Variants of a minibinder against a Burkholderiales SCP2 domain-containing protein

The starting design was a 94-residue minibinder that laid two helices against an SCP2 domain-containing protein from Burkholderiales. Every structure and every effect on binding reported here came from computation, not experiment.

Target sequence: MTKIEAIKRINDRLGKPALTDKNTHFSSVVAYGTDEGWWLKIPFLTFKQDLHFVLNNEKTKSFQHLTIKGGQILSPAMKFRSTDGAADAFMTAAAPKRLIDLLQGGSKYNFTKHVVSEYRY

Starting binder: NSGGLYVAKLSPAEAKELAARTNVTVKRLEDKAYDESLSLATRQRALDLFFDALEIHEALKAGLANYAATGKPKVVFKGSLPEVIAKIKELEAQ

Folding the sequences together gives this model.
């Protein structure tokens, strides 16, 4: 499953072009140390607008769609680990119902409440 | 009253200088926004200013990347170059 394909499937189901390349952050499961999961690199400037995450898992042939309202994760109380103008986050695929940013020095934010749908392919 | 998008006439050297200046400001305002010794209100204002500085800095970096790829230094801002330079100086004072 590619980013473009996932966007099309979600937009087709929604009946409108809600997701775009610029407002959607796509991640497939990757290895990270002894874990595997979704690494997200989120440009800080996109935090002010509505965001979509698409968390793809090739092993389960599925992806999850998350929605985050603009400004919702923009707070002095919630510091993401960052590189070159973008926030980094990592969520383990071992616990797909507990999507917590596990990066050391990261936000510890729990994204689970933002899951709106799951797609099988 | 100039709320549109503007292509700035900047040399590569000028764009590099402004990118370096705004990078310093971006890092300082980020540090201030997450400084727990400061009030929530002060941190929130610093976070807002951080985004202002970051927007300018990222436009400069995109322009420099375009120059590297095409030989044309094309920097696009939401304001005129004089307004952007004035904003950079204002942010440096924060």
């Amino acid at each position: 499953m590619t980013k473009i394909e996932a966007i099309k499937r979600i937009n087709d189901r929604l009946g409108k072009p809600a997701l775009t390349d610029k407002n959607t952050h796509f991640s497939s499961v990757v290895a990270y140390g002894t874990d595997e999961g979704w690494w997200l690199k989120i440009p800080f400037l996109t935090f002010k607008q509505d965001l979509h995450f698409v968390l793809n898992n090739e092993k389960t042939k599925s992806f999850q769609h998350l929605t985050i309202k603009g400004g919702q994760i923009l707070s002095p109380a919630m510091k993401f680990r960052s590189t070159d103008g973008a926030a980094d986050a990592f969520m383990t695929a071992a616990a797909p119902k507990r999507l917590i940013d596990l990066l050391q020095g990261g936000s510890k934010y729990n994204f689970t409440k933002h899951v709106v749908s799951e797609y099988r392919y | 009253n100039s709320g549109g998008l503007y292509v700035a006439k900047l040399s590569p050297a000028e764009a590099k200088e402004l990118a370096a200046r705004t990078n310093v400001t971006v890092k300082r305002l980020e540090d201030k926004a997450y400084d727990e010794s400061l009030s929530l209100a002060t941190r929130q204002r610093a976070l807002d200013l951080f985004f202002d500085a970051l927007e300018i800095h990222e436009a400069l970096k995109a322009g420099l990347a375009n120059y590297a790829a095409t030989g044309k230094p094309k920097v696009v801002f939401k304001g005129s170059l004089p307004e952007v330079i004035a904003k950079i100086k204002e942010l440096e004072a924060q």

The binder's second helix supplied most of the interface. At one end, its Leu40, Arg43, Gln44 and Leu47 gathered around Pro76 in a target loop, joined by Tyr34 from the first helix. Farther along, binder Phe50, Phe51, Leu54 and Glu58 covered a hydrophobic patch formed by the target's helical residues Phe44 and Leu45. Each mutant was compared with the baseline, meaning the best design up to that point.

1. The change p.Glu30Asp shortened a first-helix side chain that grazed target Ser82. Binding to the target was examined for this mutant, and the predicted result was a loss relative to the baseline. Asp30 only brushed target Lys79. The shorter acid probably had too little reach to make a useful contact, and Glu30 stayed.

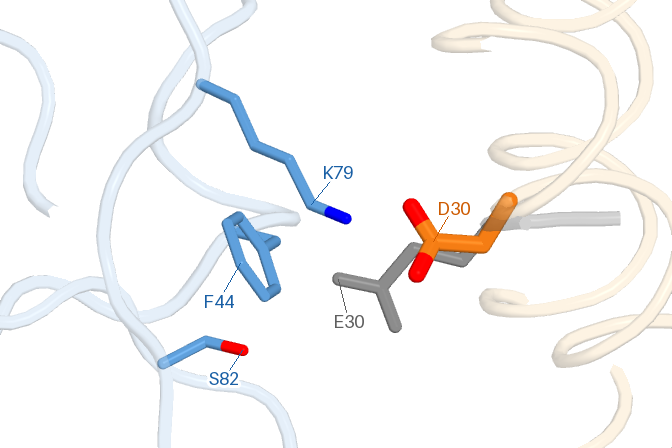
The p.Glu30Asp site, with the old side chain in gray, the new one in orange and target Phe44, Lys79 and Ser82 in blue. These views use one predicted model apiece and draw its polar contacts as dashes; the description keeps to bonds found in a majority of the models.

2. Change: p.Gln44Phe, at a second-helix residue resting on target Pro76. Predicted effect on the binder's hold: neither tighter nor looser. The phenyl ring met the same proline and found no other partner, which suggested that extra hydrophobic surface had little to offer here. Binder Gln44 was retained.

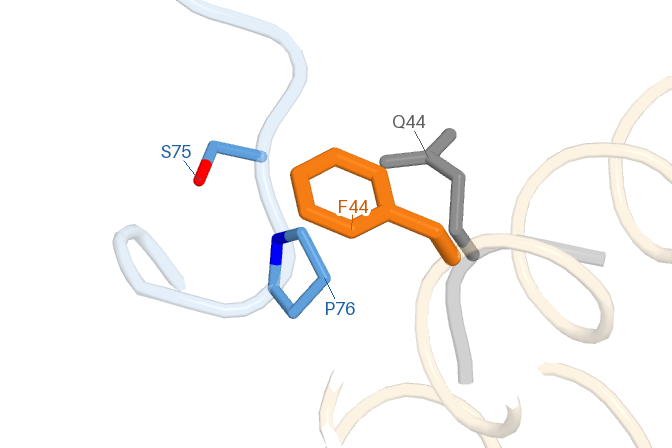
Binder change p.Gln44Phe beside target Ser75 and Pro76.

3. Mutant p.His57Phe altered a second-helix residue with no consistent target contact; predicted binding was preserved. Phenylalanine did not engage the target either, so the position appeared to lie outside the working interface. The baseline kept His57.

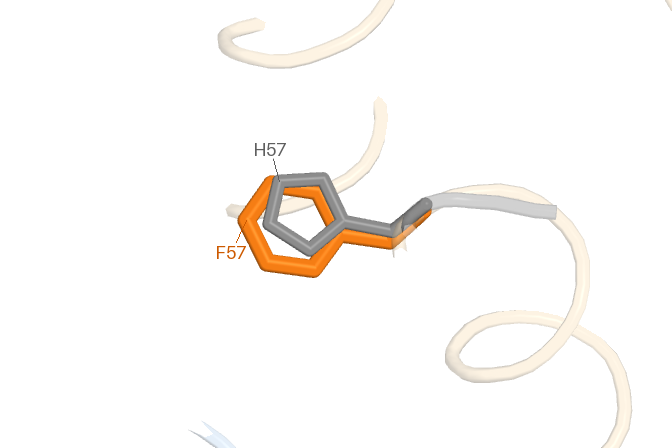
The p.His57Phe site, with no target residue near enough to be drawn.

4. The p.Arg43Met mutant replaced a second-helix arginine that lay against target Pro76. It was expected to bind less avidly than the baseline. Met43 still touched the proline, so that contact alone did not explain the loss. Arginine's length or charged tip may have contributed something methionine could not, and Arg43 stayed.

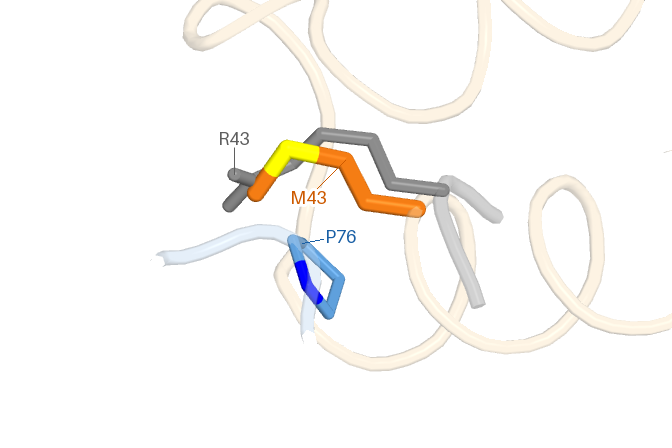
Binder change p.Arg43Met with target Pro76.

5. Binder Leu40, on the second helix, touched only target Pro76. When p.Leu40Trp was introduced, the modelled complex was tighter. Trp40 kept the proline contact and extended to target Ala77. The broad indole probably covered more of these small, nonpolar loop residues than leucine could. This mutant became the baseline.

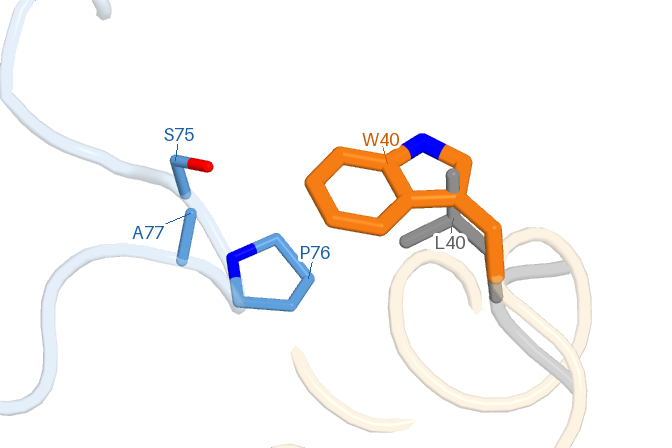
Close-up of p.Leu40Trp with target Ser75, Pro76 and Ala77.

6. The change p.Phe51Gln removed a second-helix ring that, in this baseline, contacted target Phe44, Leu45, Phe47, Lys48 and Leu74. The computed result for binding was parity with the baseline. Gln51 remained against Lys48 and Leu74 and hydrogen-bonded to the backbone of target Phe44, while binder Tyr34 gained a hydrogen bond to the backbone of target Met78. These polar contacts may have offset the lost packing. The change was not carried forward.

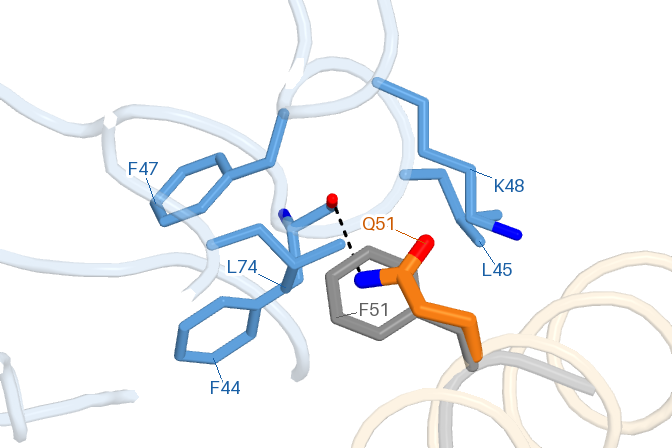
Binder change p.Phe51Gln among target Phe44, Leu45, Phe47, Lys48 and Leu74.

7. Change: p.Tyr34Glu, replacing the first-helix ring that leaned on target Pro76 and Lys79. Predicted effect on the binder's hold: far looser. The mutant could not be placed reliably on the target, so its contacts were unknown. A carboxylate was presumably a poor substitute for an aromatic face against proline, even with a lysine nearby. Tyr34 was kept.

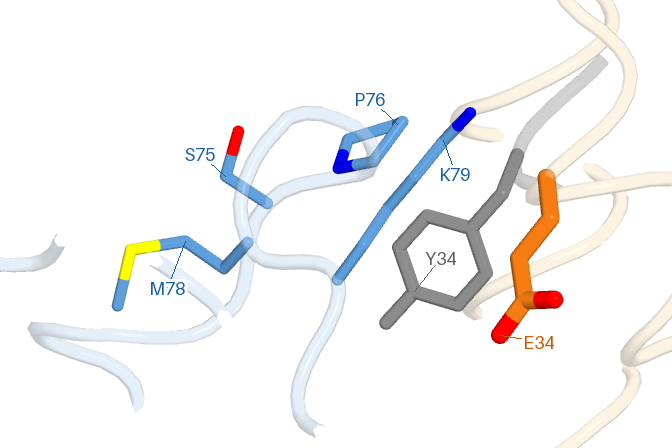
Close-up of p.Tyr34Glu with target Ser75, Pro76, Met78 and Lys79.

8. Mutant p.Leu47Ile reshaped a second-helix side chain seated against target Leu74, Ser75 and Pro76; predicted binding was greatly diminished. Ile47 retained Ser75 and Pro76 but no longer reached Leu74. Since the two side chains are isomers, shape was the likely cause, with isoleucine branching closer to the backbone. Binder Leu47 stayed.

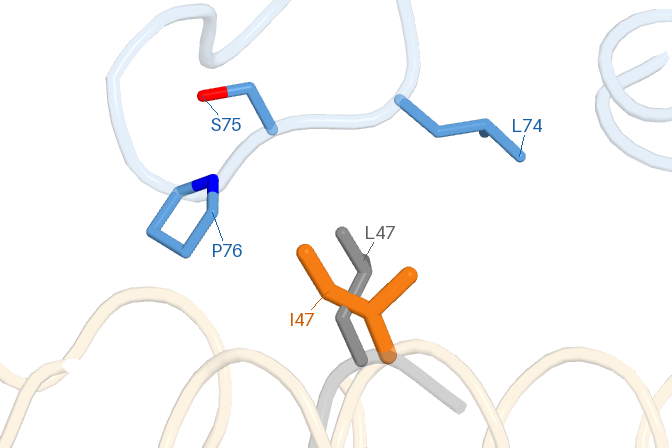
Binder change p.Leu47Ile beside target Leu74, Ser75 and Pro76.

9. The p.Leu47Phe mutant put a ring in place of the same leucine, against target Leu74, Ser75 and Pro76. It was expected to bind less avidly than the baseline. The ring kept those partners, but binder Arg43 and Gln44 lost their packing against Pro76, and binder Phe51 lost target Phe47. Hydrogen bonds appeared from binder Glu30 to target Ser82 and from Arg43 to the Pro76 backbone. The added bulk seemed to unsettle its neighbours, and the change was dropped.

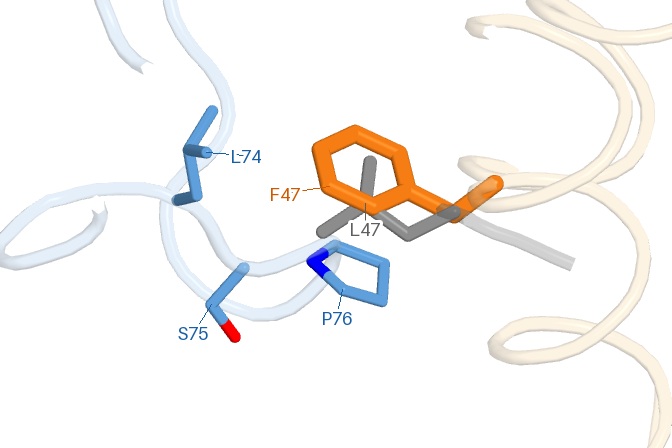
Close-up of p.Leu47Phe with target Leu74, Ser75 and Pro76.

10. Binder Tyr34 spanned target Pro76 and Lys79 in the baseline. When p.Tyr34Gln was introduced, the modelled complex was much weaker. Gln34 touched only Lys79, and binder Phe51 lost target Phe47, although binder Glu30 gained a hydrogen bond to target Ser82. A neutral amide had now fared as poorly as an acid, pointing to the missing ring more than to charge. Tyrosine was retained.

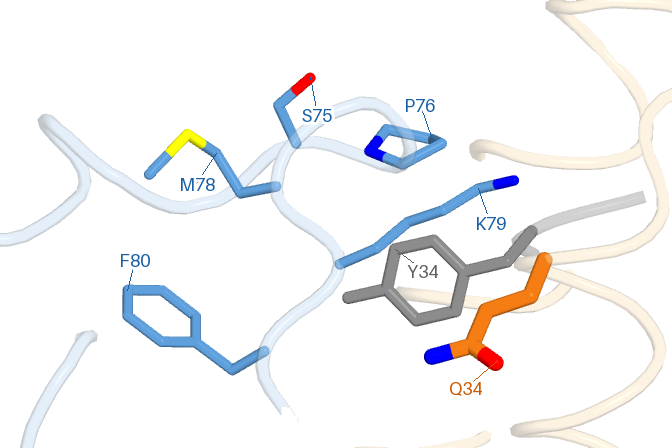
Binder change p.Tyr34Gln with target Ser75, Pro76, Met78, Lys79 and Phe80.

11. The change p.Leu54Ile affected a second-helix residue lying across target Phe44 and Leu45. Binding was examined, and the prediction was a loss relative to the baseline. Ile54 held Leu45 but gave up Phe44. As at binder position 47, moving the branch toward the backbone apparently cost a hydrophobic contact. Leu54 stayed.

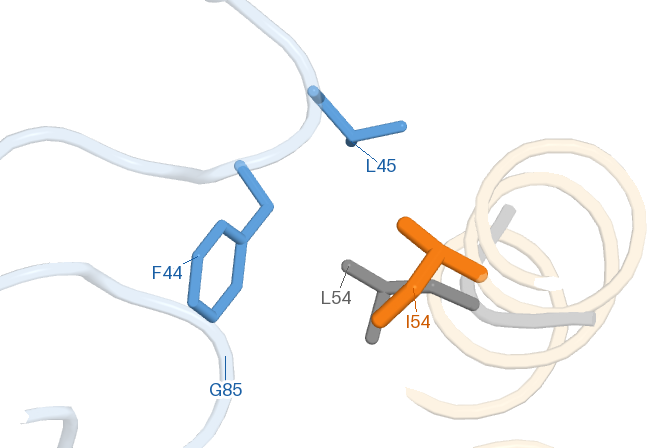
The p.Leu54Ile site with target Phe44, Leu45 and Gly85.

12. Change: p.Arg43Leu, at the arginine flanking target Pro76. Predicted effect on the binder's hold: far looser. No trustworthy bound arrangement emerged, leaving no contacts to interpret. Taken with the methionine mutant, the result suggested that a shorter, nonpolar chain could not do arginine's job. The baseline was unchanged.

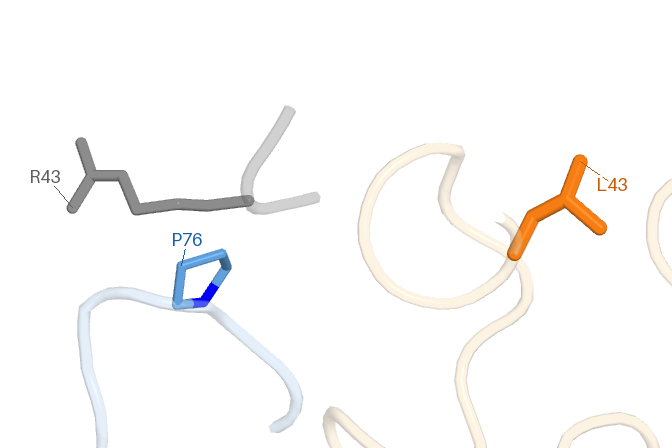
The p.Arg43Leu mutant laid onto the earlier design's pose, with target Pro76.

13. Mutant p.Lys61His replaced a second-helix lysine at the very edge of contact with target Asp84; predicted binding was diminished. His61 had no lasting partner, and binder Phe50 came away from target Phe44, although binder Arg43 gained a hydrogen bond to the target Pro76 backbone. The longer, positive lysine may have supplied a loose attraction to the aspartate, and it was kept.

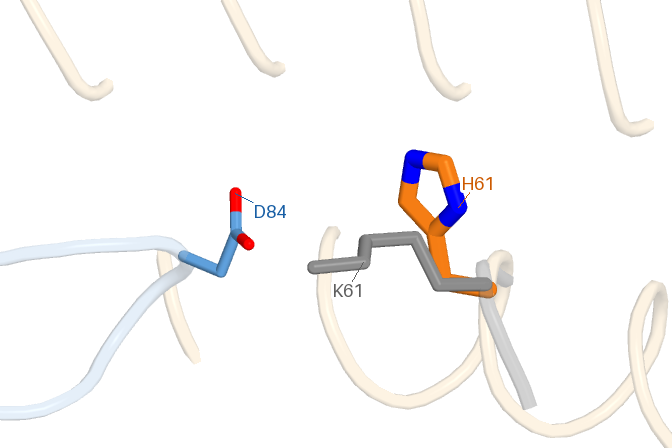
Binder change p.Lys61His with target Asp84.

14. The p.Phe50Tyr mutant added a hydroxyl to a second-helix ring that rested on target Phe44. It was expected to bind less avidly than the baseline. Tyr50 only skimmed Phe44, possibly because accommodating the polar group shifted the ring off this hydrophobic surface. Phe50 remained.

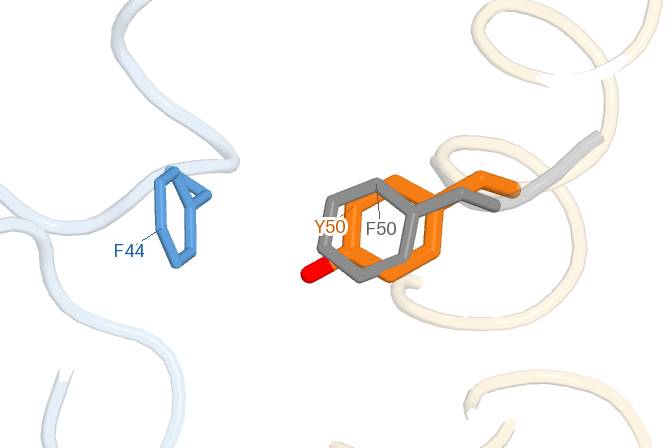
Close-up of p.Phe50Tyr with target Phe44.

15. In the baseline, binder Glu30 made only glancing contact with target Phe44 and Ser82. When p.Glu30Phe was introduced, the modelled complex was tighter. Phe30 settled against target Phe44 and Lys79, and binder Tyr34 gained hydrogen bonds to the backbones of target Ser75 and Met78. The ring probably filled space between the target's phenyl group and lysine's hydrocarbon stem, which neither acid had covered well. The new baseline carried p.Glu30Phe + p.Leu40Trp.

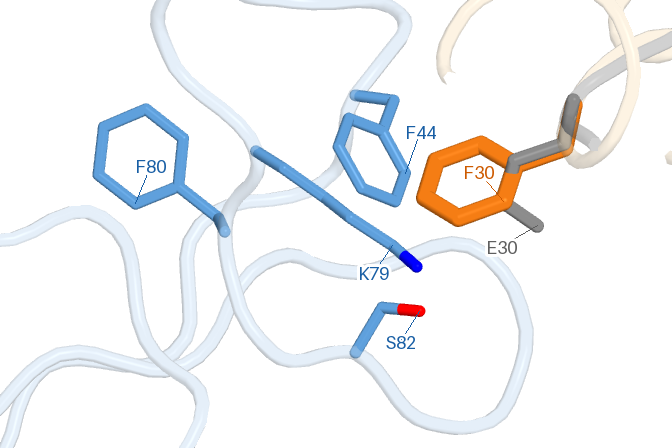
Binder change p.Glu30Phe among target Phe44, Lys79, Phe80 and Ser82.

16. The change p.Arg43Trp placed an indole where arginine met target Pro76. The computed result for binding was a large loss relative to the baseline. Trp43 reached target Leu74, Ser75 and Pro76, binder Asp31 formed a salt bridge with target Lys79, and binder Glu36 touched target Ala77. However, binder Tyr34 lost its backbone hydrogen bonds and Trp40 left Pro76. The bulky ring seemed to displace contacts worth more than those it added, and Arg43 stayed.

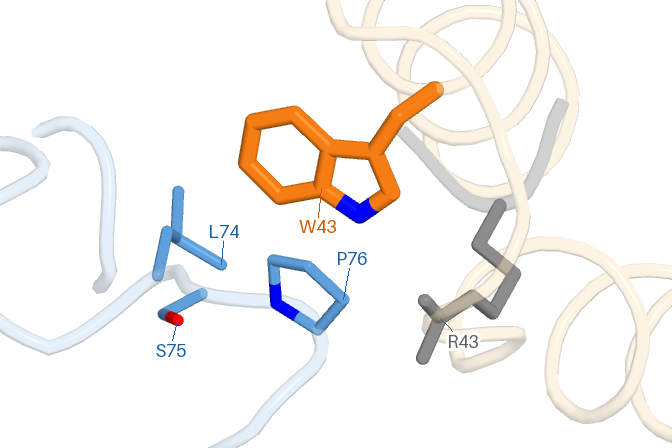
The p.Arg43Trp site with target Leu74, Ser75 and Pro76.

17. Change: p.Leu47Trp, enlarging the side chain against target Leu74, Ser75 and Pro76. Predicted effect on the binder's hold: far looser. Trp47 added target Phe44 to those partners, but binder Phe30 lost target Lys79 and binder Tyr34 lost its bond to the Ser75 backbone. Binder Arg43 traded packing against Pro76 for a hydrogen bond to its backbone. As with phenylalanine, crowding was the likely cause, and leucine was retained.

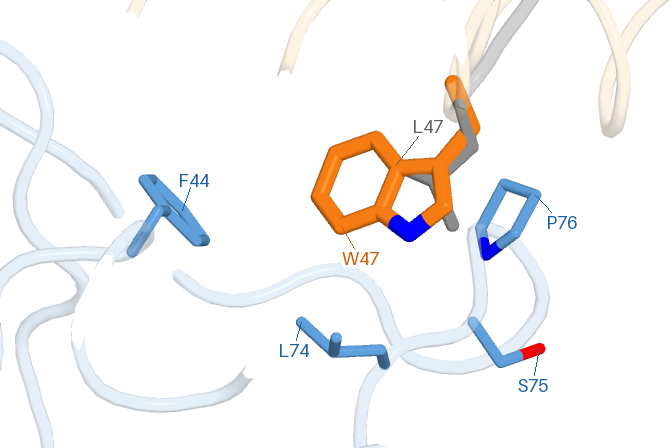
Close-up of p.Leu47Trp with target Phe44, Leu74, Ser75 and Pro76.

18. Mutant p.Trp40Leu restored the starting residue where tryptophan covered target Pro76 and Ala77; predicted binding was diminished. Leu40 reached only Pro76, binder Tyr34 lost its bond to the target Met78 backbone, and binder Phe51 lost target Phe47. The indole's wider coverage therefore appeared to matter with Phe30 present too. Trp40 stayed.

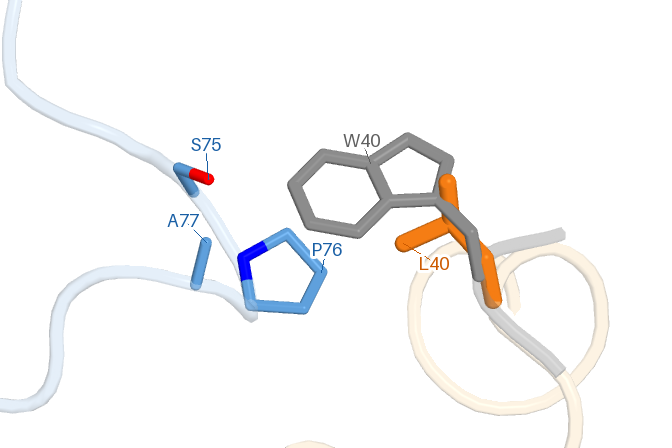
Binder change p.Trp40Leu beside target Ser75, Pro76 and Ala77.

19. The p.Phe51Leu mutant trimmed the side chain contacting target Phe44, Leu45, Phe47, Lys48 and Leu74. It was expected to bind more avidly than the baseline. Leu51 kept Phe44, Lys48 and Leu74. Binder Asp48 gained a salt bridge with target Lys48 and binder Leu54 reached target Gly85, while binder Leu47 lost target Pro76. The smaller hydrophobic side chain may have let the helix seat more comfortably. The change was carried forward.

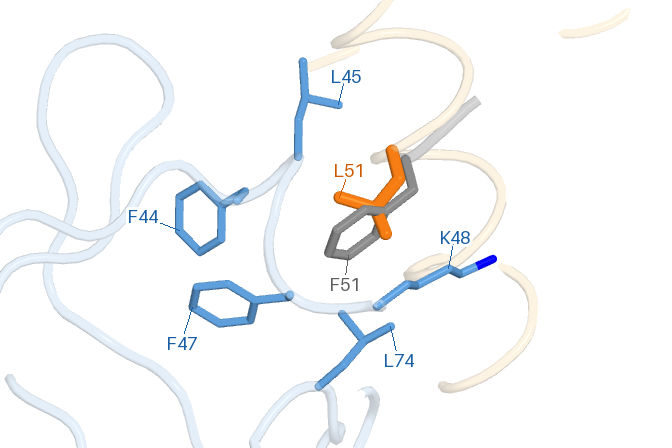
The p.Phe51Leu site with target Phe44, Leu45, Phe47, Lys48 and Leu74.

The best design overall was p.Glu30Phe + p.Leu40Trp + p.Phe51Leu. Its interface was modelled with confidence, and it was predicted to bind far better than the starting design.

Final binder: NSGGLYVAKLSPAEAKELAARTNVTVKRLFDKAYDESLSWATRQRALDLFLDALEIHEALKAGLANYAATGKPKVVFKGSLPEVIAKIKELEAQ

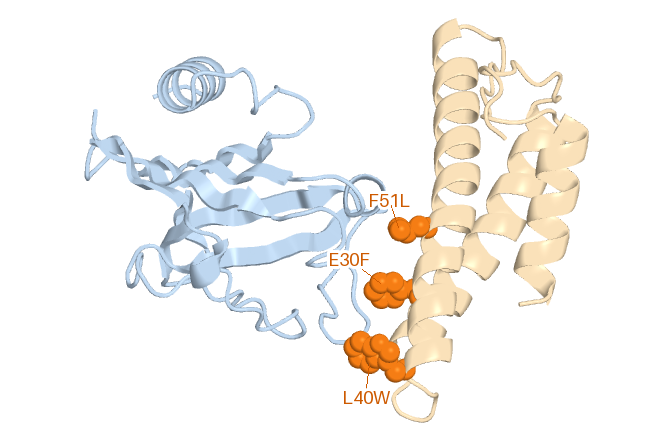
The whole final complex, with the target in pale blue, the binder in pale orange and the side chains that differ from the start as orange spheres.

The predictions favored a binder that enclosed the target's Pro76 loop while covering the patch at target Phe44 and Leu45. At the loop, they favored a broad aromatic at binder position 40, arginine at 43 and leucine at 47. Binder position 34 was best served by tyrosine, which offered both a ring for packing and hydrogen bonds to the target backbone. Phenylalanine at binder position 30 linked the two regions through target Lys79 and Phe44. Over the patch, the preferred binder residues were Phe50, Leu51 and Leu54, with Asp48 pairing with target Lys48 and Lys61 preferred to histidine at the rim.

The predictions argued against glutamate or glutamine at binder position 34, hydrophobic replacements at 43, rings at 47, isoleucine at 47 or 54, a shorter acid at 30 and an added hydroxyl at 50. Phenylalanine at binder position 44 or 57 brought no benefit. Added bulk was favored only where it covered more of the target without dislodging neighbouring contacts.